The target is dUTP diphosphatase from Eubacteriales.

Target sequence: MSESFLKFAKVRPSATIPTKEKFNAGFDIYADFEKDYMAIKPNETTLVPTGIASALSSDLYLQVHERGSTGSIGMKYSAGVIDSSYRGEIFIAITNCSDKDILISKLPEDETLTKYKVSMGYGKEMDEYIKVYPYTKGIAQLIIHRVHNEVPVEEVPYDELKTIPSDRGDGKLGSSGK

Starting minibinder sequence: MKVTVIFERFKDSQGDDRILRVTVEANGKRFRATADAEDREQLRRLIRMFKKLVRQELRKIGVPPDVEIEYVYRGLQ

Folding the sequences together gives this model.
């Protein structure tokens, strides 16, 4: 096995290549869409385009993970694995677990609110039910993980499984196995 | 057991061009997801992605992976 790699490509020129700080765990990935904003309604999932494709050596995969700024406002992620062989555009599946409309927006917050409220027929009372997230912030991070293809997997009968030596057996939790 | 998965496409008169939405209900739970599909190739790709996402969500709520799925398409050309 020569060496592990990760490559990113833009599927269109407007995309932002994921980057990370030297010691951070994940690469920030950004939205890439033409509209002024994209809305994610409460209790709904929206696929957010990124304009990014990836290639990894077969020993790796990417995990999609929330960022602190996205998790704290209720953005959760439904499909979190990007296999090394996937060459299509990466879409981030974001579920809005809050009670507010979340808007990923290219516009300043006040301008976003004004424009969105007009489009929805909302009055000023709806301000507290709308959260604006900047388009220029990462909407997720991508974390490199190793694929353990070399580990043999087999099914065994439970009676056989129980005979494998274990300091936990079938009843002990919280052992201090540092 | 048979699960119905509904794809809908519509144009929002208030500025959204084309919305693709998938809805599925099973075991007393509803999953709904949306995306903007800008052209027919992206629409086809998004439908494939949504089908995978739906199966993942159904697994999380205990629906067997070999369940029969009926796909219903509304407003698609």
């Amino acid at each position: 096995m020569s060496e592990s790699f990760l490559k990113f490509a833009k599927v269109r020129p407007s995309a932002t290549i994921p980057t990370k700080e030297k010691f951070n765990a994940g690469f920030d990935i950004y939205a890439d869409f033409e509209k002024d904003y994209m809305a994610i309604k409460p209790n709904e999932t929206t696929l957010v385009p990124t304009g990014i494709a990836s290639a990894l050596s077969s020993d790796l995969y990417l995990q999609v993970h929330e960022r602190g700024s996205t998790g704290s406002i209720g953005m959760k992620y439904s499909a979190g694995v990007i296999d090394s062989s996937y060459r299509g555009e990466i879409f981030i599946a974001i579920t809005n677990c809050s009670d507010k409309d979340i808007l990923i927006s290219k516009l300043p917050e006040d301008e976003t609110l004004t424009k969105y409220k007009v489009s929805m027929g909302y009055g000023k009372e709806m301000d507290e039910y709308i959260k604006v997230y900047p388009y220029t912030k990462g909407i997720a991070q991508l974390i490199i993980h190793r694929v353990h293809n070399e580990v043999p997997v087999e099914e065994v009968p439970y009676d056989e499984l129980k005979t494998i030596p274990s300091d936990r057996g079938d009843g002990k939790l919280g052992s201090s196995g540092k | 057991m048979k699960v119905t998965v509904i794809f809908e496409r519509f144009k929002d008169s208030q500025g959204d061009d084309r919305i693709l939405r998938v809805t599925v209900e099973a075991n007393g739970k509803r999953f709904r997801a949306t995306a903007d599909a800008e052209d027919r190739e992206q629409l086809r790709r998004l439908i494939r992605m949504f089908k995978k996402l739906v199966r993942q969500e159904l697994r999380k709520i205990g629906v067997p992976p070999d369940v029969e799925i009926e796909y219903v398409y509304r407003g698609l050309q």

All structures and binding effects described here are computed predictions, not laboratory measurements.

What happens when Q14I puts a hydrophobic side chain in a loop of the binder? The replacement is predicted to be deleterious. Q14 has no lasting contact with the target in the starting design, and the mutant cannot be placed on the target reliably, so the contacts offer no explanation. The template, meaning the best design so far, remains the starting sequence.

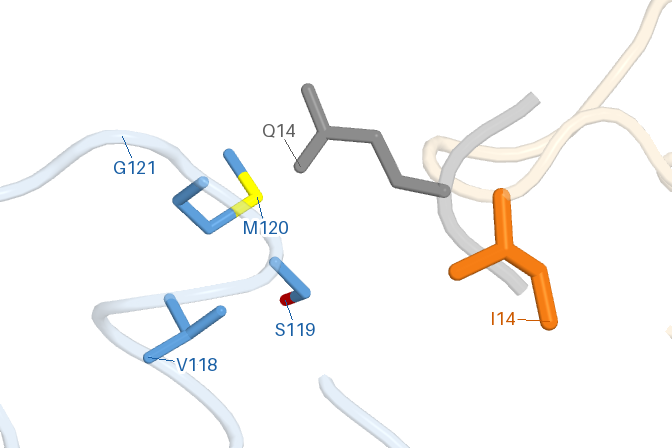
Q14I is shown with target V118, S119, M120 and G121, with the old side chain in gray, the new one in orange and the target's residues in blue. Only one of the repeated predictions is pictured each time, with dashes for its possible hydrogen bonds; a bond that most other predictions lack is treated as absent in the text.

How does the binder respond to F50M, in its first helix? Predicted affinity increases, and this mutant becomes the template. Both the old phenylalanine and the new methionine rest against target L47, a hydrophobic residue on a strand. Since the partner is the same, the gain may come from fit: a flexible methionine can adapt to a leucine in ways that a rigid ring cannot.

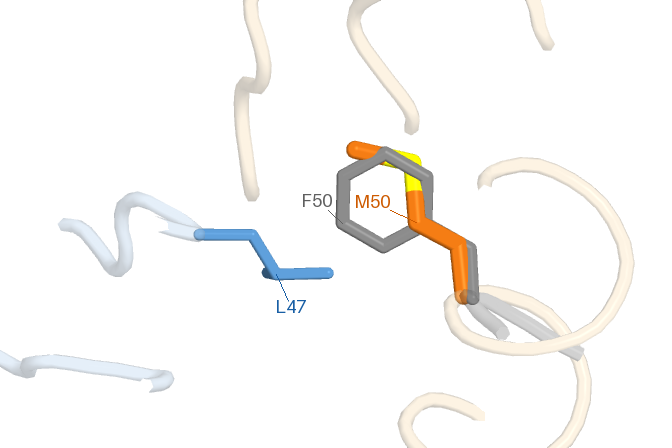
F50M is shown beside target L47.

Further along that helix, what does L53K do? Predicted affinity decreases sharply, so the template keeps L53. The leucine lightly brushes target T45, L47 and S78, whereas the lysine mutant has no dependable binding arrangement. A likely reason is that this partly enclosed spot suits a modest nonpolar side chain and offers no acidic partner for a positive charge.

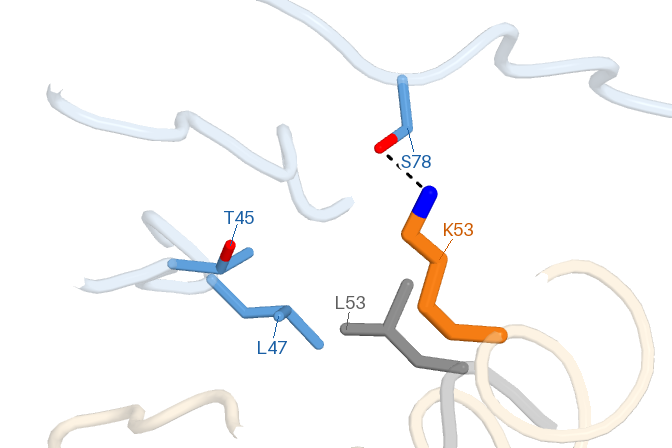
L53K is shown with target T45, L47 and S78.

What about L46M, in the same helix? This replacement is predicted to be deleterious and is dropped. Either side chain lies against target L47 and F91, and in the mutant binder A35 also meets L47 while binder R45 meets F91. However, binder R32 loses its contact with target E44 and its backbone hydrogen bond to target T45. That bond helps pair the binder's third strand with a target strand, and its loss may outweigh the extra packing.

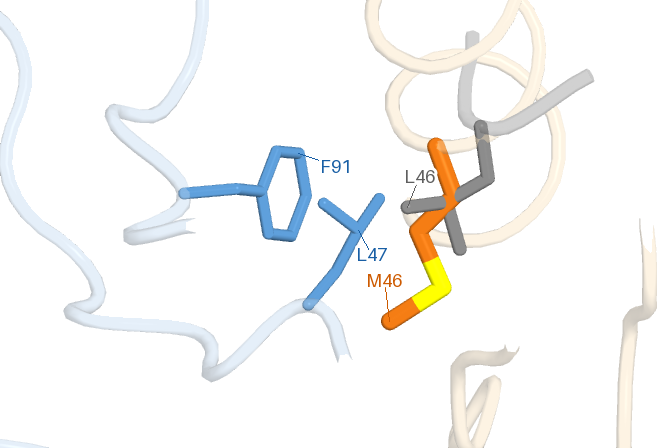
L46M is shown with target L47 and F91.

Does it matter if D12E lengthens an acidic side chain in the binder's loop? The effect is predicted to be neutral, and the template stays as it is. D12 forms a salt bridge with target K35, while E12 only grazes target M120. An exposed salt bridge competes with water, which may be why this one can go at no evident cost.

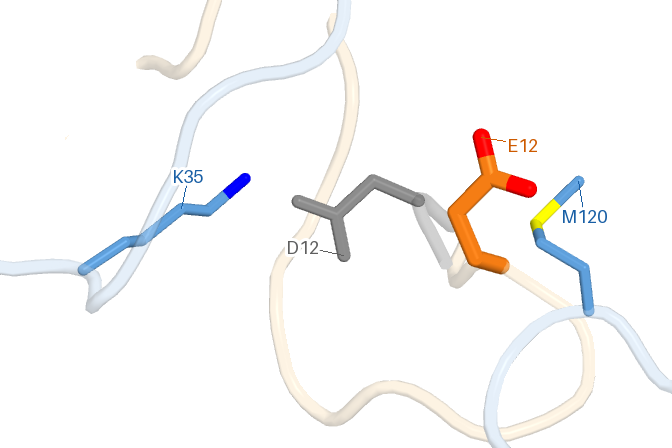
D12E is shown with target K35 and M120.

What follows when L53W brings a large aromatic ring into the binder's helix? The mutant is set aside, with a steep decrease in predicted affinity. Where leucine made only glancing contacts, tryptophan presses on target T45 and hydrogen bonds to target S78, and binder M49 reaches target Y86. Meanwhile, binder F31 loses target T45, and binder R32 loses both target E44 and its backbone bond to T45. The ring probably pries the paired strands apart. Together with L53K, this suggests a position with little tolerance for either charge or bulk.

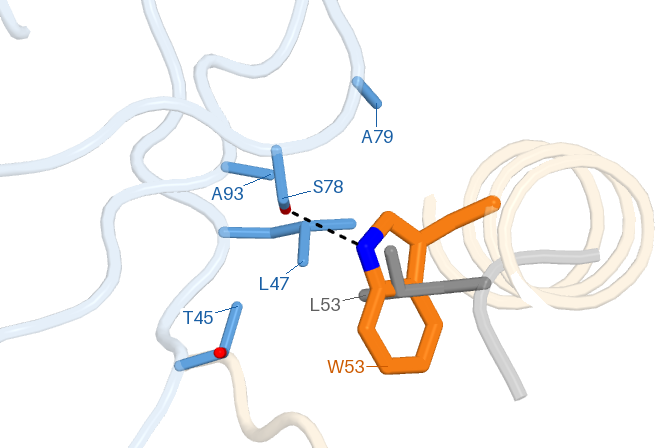
L53W is shown with target T45, L47, S78, A79 and A93.

What is the effect of removing a charge from the binder's loop with D16N? Predicted affinity decreases, and D16 is retained. Neither side chain holds a steady contact with the target. Binder R32 does lose touch with target E44, but that change elsewhere does not clearly account for the result.

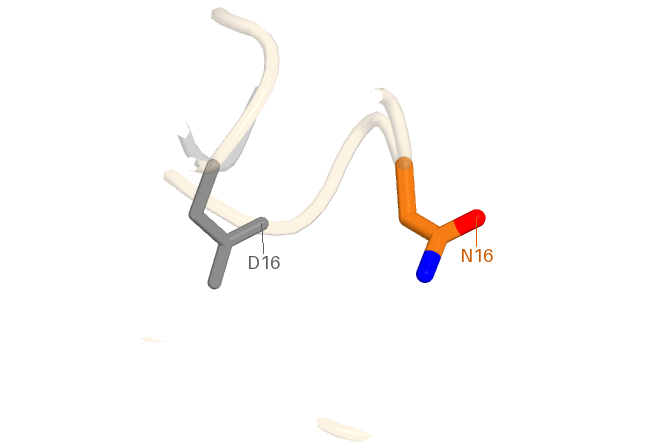
D16N is shown with the old binder laid onto the new pose and no target residue near enough to draw.

On the binder's third strand, how does A35T fare? It is predicted to be strongly deleterious and is not carried forward. Alanine scarcely reaches target L47, while threonine sits against it and hydrogen bonds to its backbone. At the same time, binder L46 loses its contact with L47. The branched side chain may crowd the space between strand and helix, at a price that a new hydrogen bond does not repay.

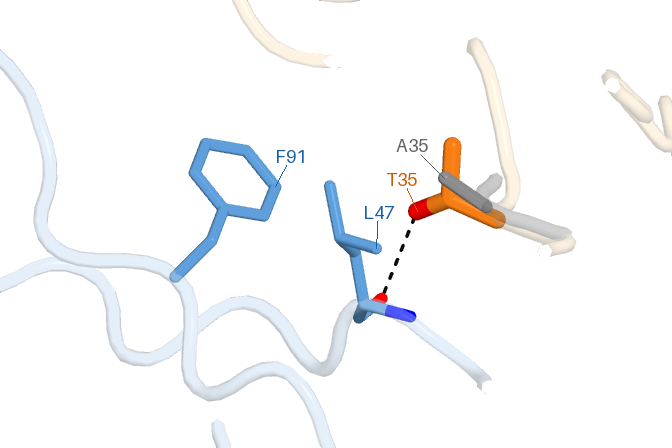
A35T is shown with target L47 and F91.

What if E38R reverses the charge in the binder loop after that strand? The replacement is predicted to be beneficial and joins F50M in the template. E38 has no stable partner, but R38 lies against target R12 and E34 and forms a salt bridge with E34. Binder R18 also gains a salt bridge to E34, and binder D16 comes against target K35. Offering a positive charge to the target's glutamate plausibly outweighs the repulsion from nearby R12.

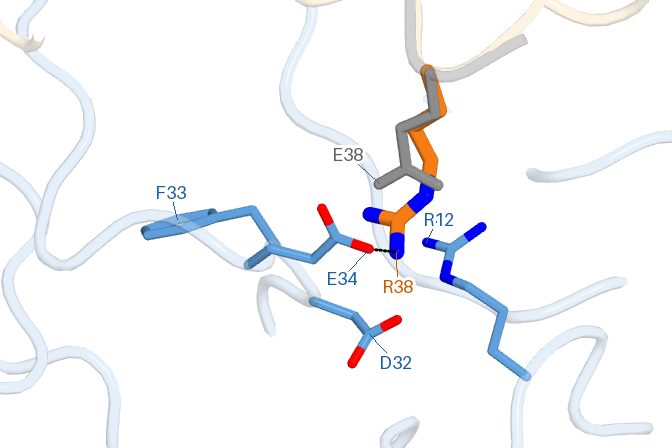
E38R is shown with target R12, D32, F33 and E34.

How does arginine do on the third strand, as A33R? Predicted affinity decreases greatly, leaving the template unchanged. Binder A33 sits against target T45, and no trustworthy bound structure emerges for the mutant. The likeliest reading is that a long, charged side chain cannot fit where a methyl group does.

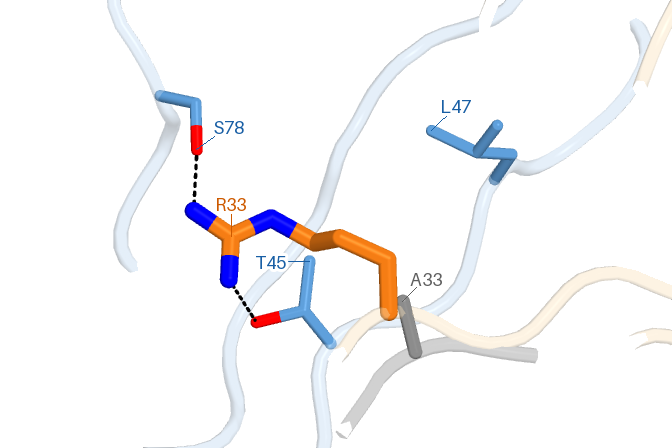
A33R is shown with target T45, L47 and S78.

And what of the smaller, nonpolar replacement A33V? It is also predicted to be deleterious, though less severely, so alanine stays. Valine keeps the contact with target T45 and adds target L47, which binder A35 now meets as well. Yet binder F31 comes away from T45, and binder D16 from target K35. Both mutants at position 33 point to a tight space where extra volume disturbs the interface.

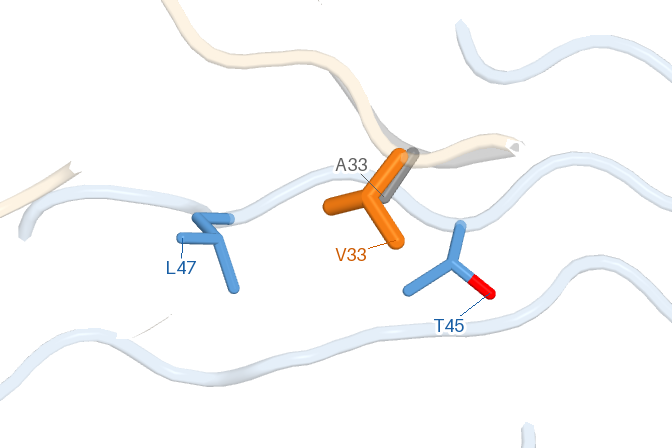
A33V is shown with target T45 and L47.

What comes of restricting the binder's loop with Q14P? Predicted affinity is about the same, and the replacement is not adopted. In the current template, Q14 lies against target K35 and Y37 and hydrogen bonds to the Y37 backbone. Proline gives up these contacts, and binder D16 loses K35, but binder R32 gains a salt bridge with target E44 that may compensate. Why proline is tolerated when isoleucine was not remains unclear, and the two were tried on different templates.

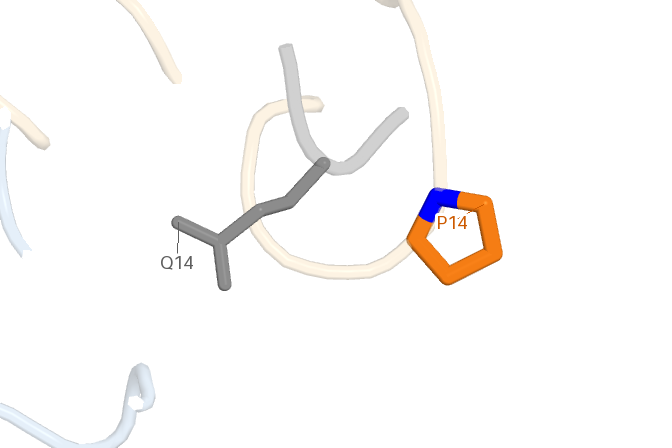
Q14P is shown with the old binder laid onto the new pose and no target residue within drawing range.

Does D36N, which turns an acid on the binder's third strand into an amide, make a difference? It is predicted to be neutral, and the template keeps D36. Both side chains only skim target K35. Binder S13 gains a contact with target S119 while binder R18 loses its salt bridge to target E34, and these changes may roughly cancel.

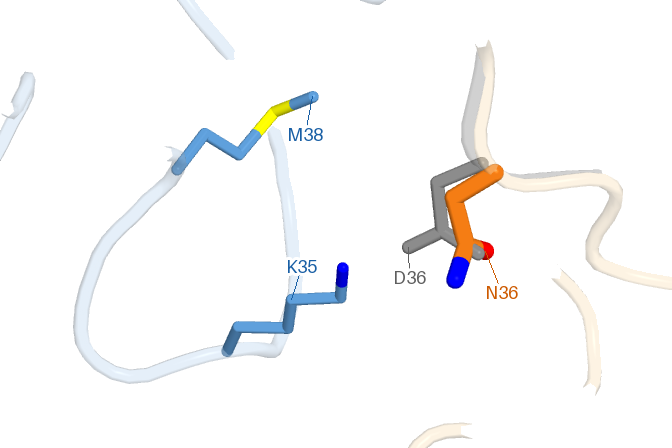
D36N is shown with target K35 and M38.

In the binder's first helix, what does Q42H bring? Predicted affinity decreases, so glutamine remains. Q42 hydrogen bonds to target E89 while resting on target F91, and histidine preserves only the F91 contact. Binder M49 also loses target L47. In the binder's loop, D12 meets target K35 and S13 hydrogen bonds to target Y37, but R18 approaches the like charge of K35. Glutamine's reach and flexibility seem better suited to serving a polar and an aromatic neighbor at once.

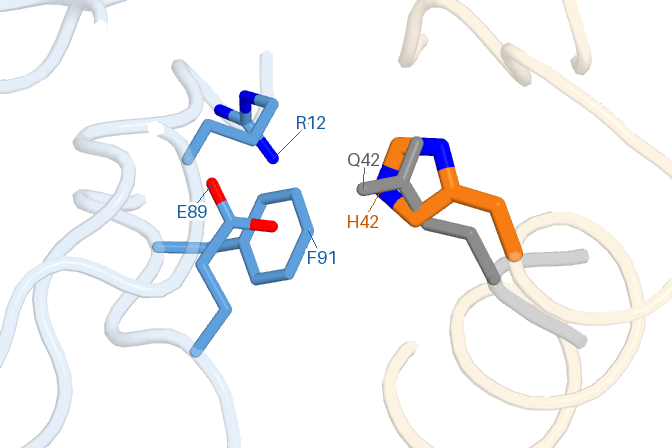
Q42H is shown with target R12, E89 and F91.

What happens when S13E places a longer, acidic side chain in the binder's loop? Predicted affinity increases, and the mutant becomes the template. Serine only just reaches target S119 and M120. Glutamate hydrogen bonds to target Y37 and lies against that ring as well as Y116, S119 and M120 on a target helix. Its length probably lets it fill this patch, enough to offset a new approach between the like charges of binder D36 and target E34.

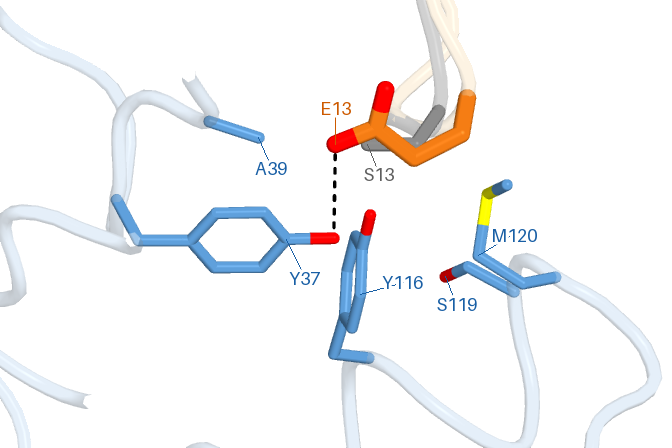
S13E is shown with target Y37, A39, Y116, S119 and M120.

The best design overall is S13E + E38R + F50M, with a confidently modelled interface and a large increase in predicted affinity over the start.

Final sequence: MKVTVIFERFKDEQGDDRILRVTVEANGKRFRATADARDREQLRRLIRMMKKLVRQELRKIGVPPDVEIEYVYRGLQ

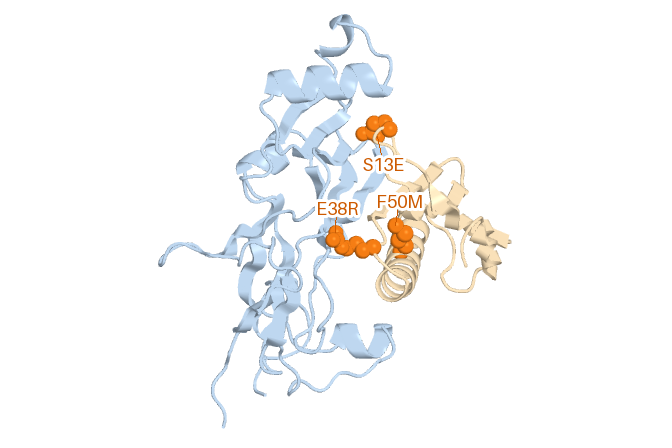
The whole final complex is shown with the target in pale blue, the binder in pale orange and the side chains that differ from the start as orange spheres.

For this target, the predictions favor a binder that pairs a strand with the target's own. Binder R32 and T34 make the backbone hydrogen bonds along target T45 to L47, T34 also bonds to target T46, and binder F31 and A33 cover T45. Alanine is preferred at binder positions 33 and 35, where every larger side chain tried lowers predicted affinity.

Beside that strand, they favor a helix that covers target L47 and F91 with medium-sized nonpolar side chains: leucine at 46 and 53, and methionine at 49 and 50. Glutamine at 42 adds a hydrogen bond to target E89. At the edges, they favor arginine at binder position 38 facing target E34, and glutamate at 13 reaching target Y37 and the neighboring helix. Binder D12 and D16 pair with target K35, and binder R18 with target E34.

The predictions argue against charge or bulk at binder position 53, crowding along the third strand, and replacements that gain side-chain contacts at the expense of the backbone pairing.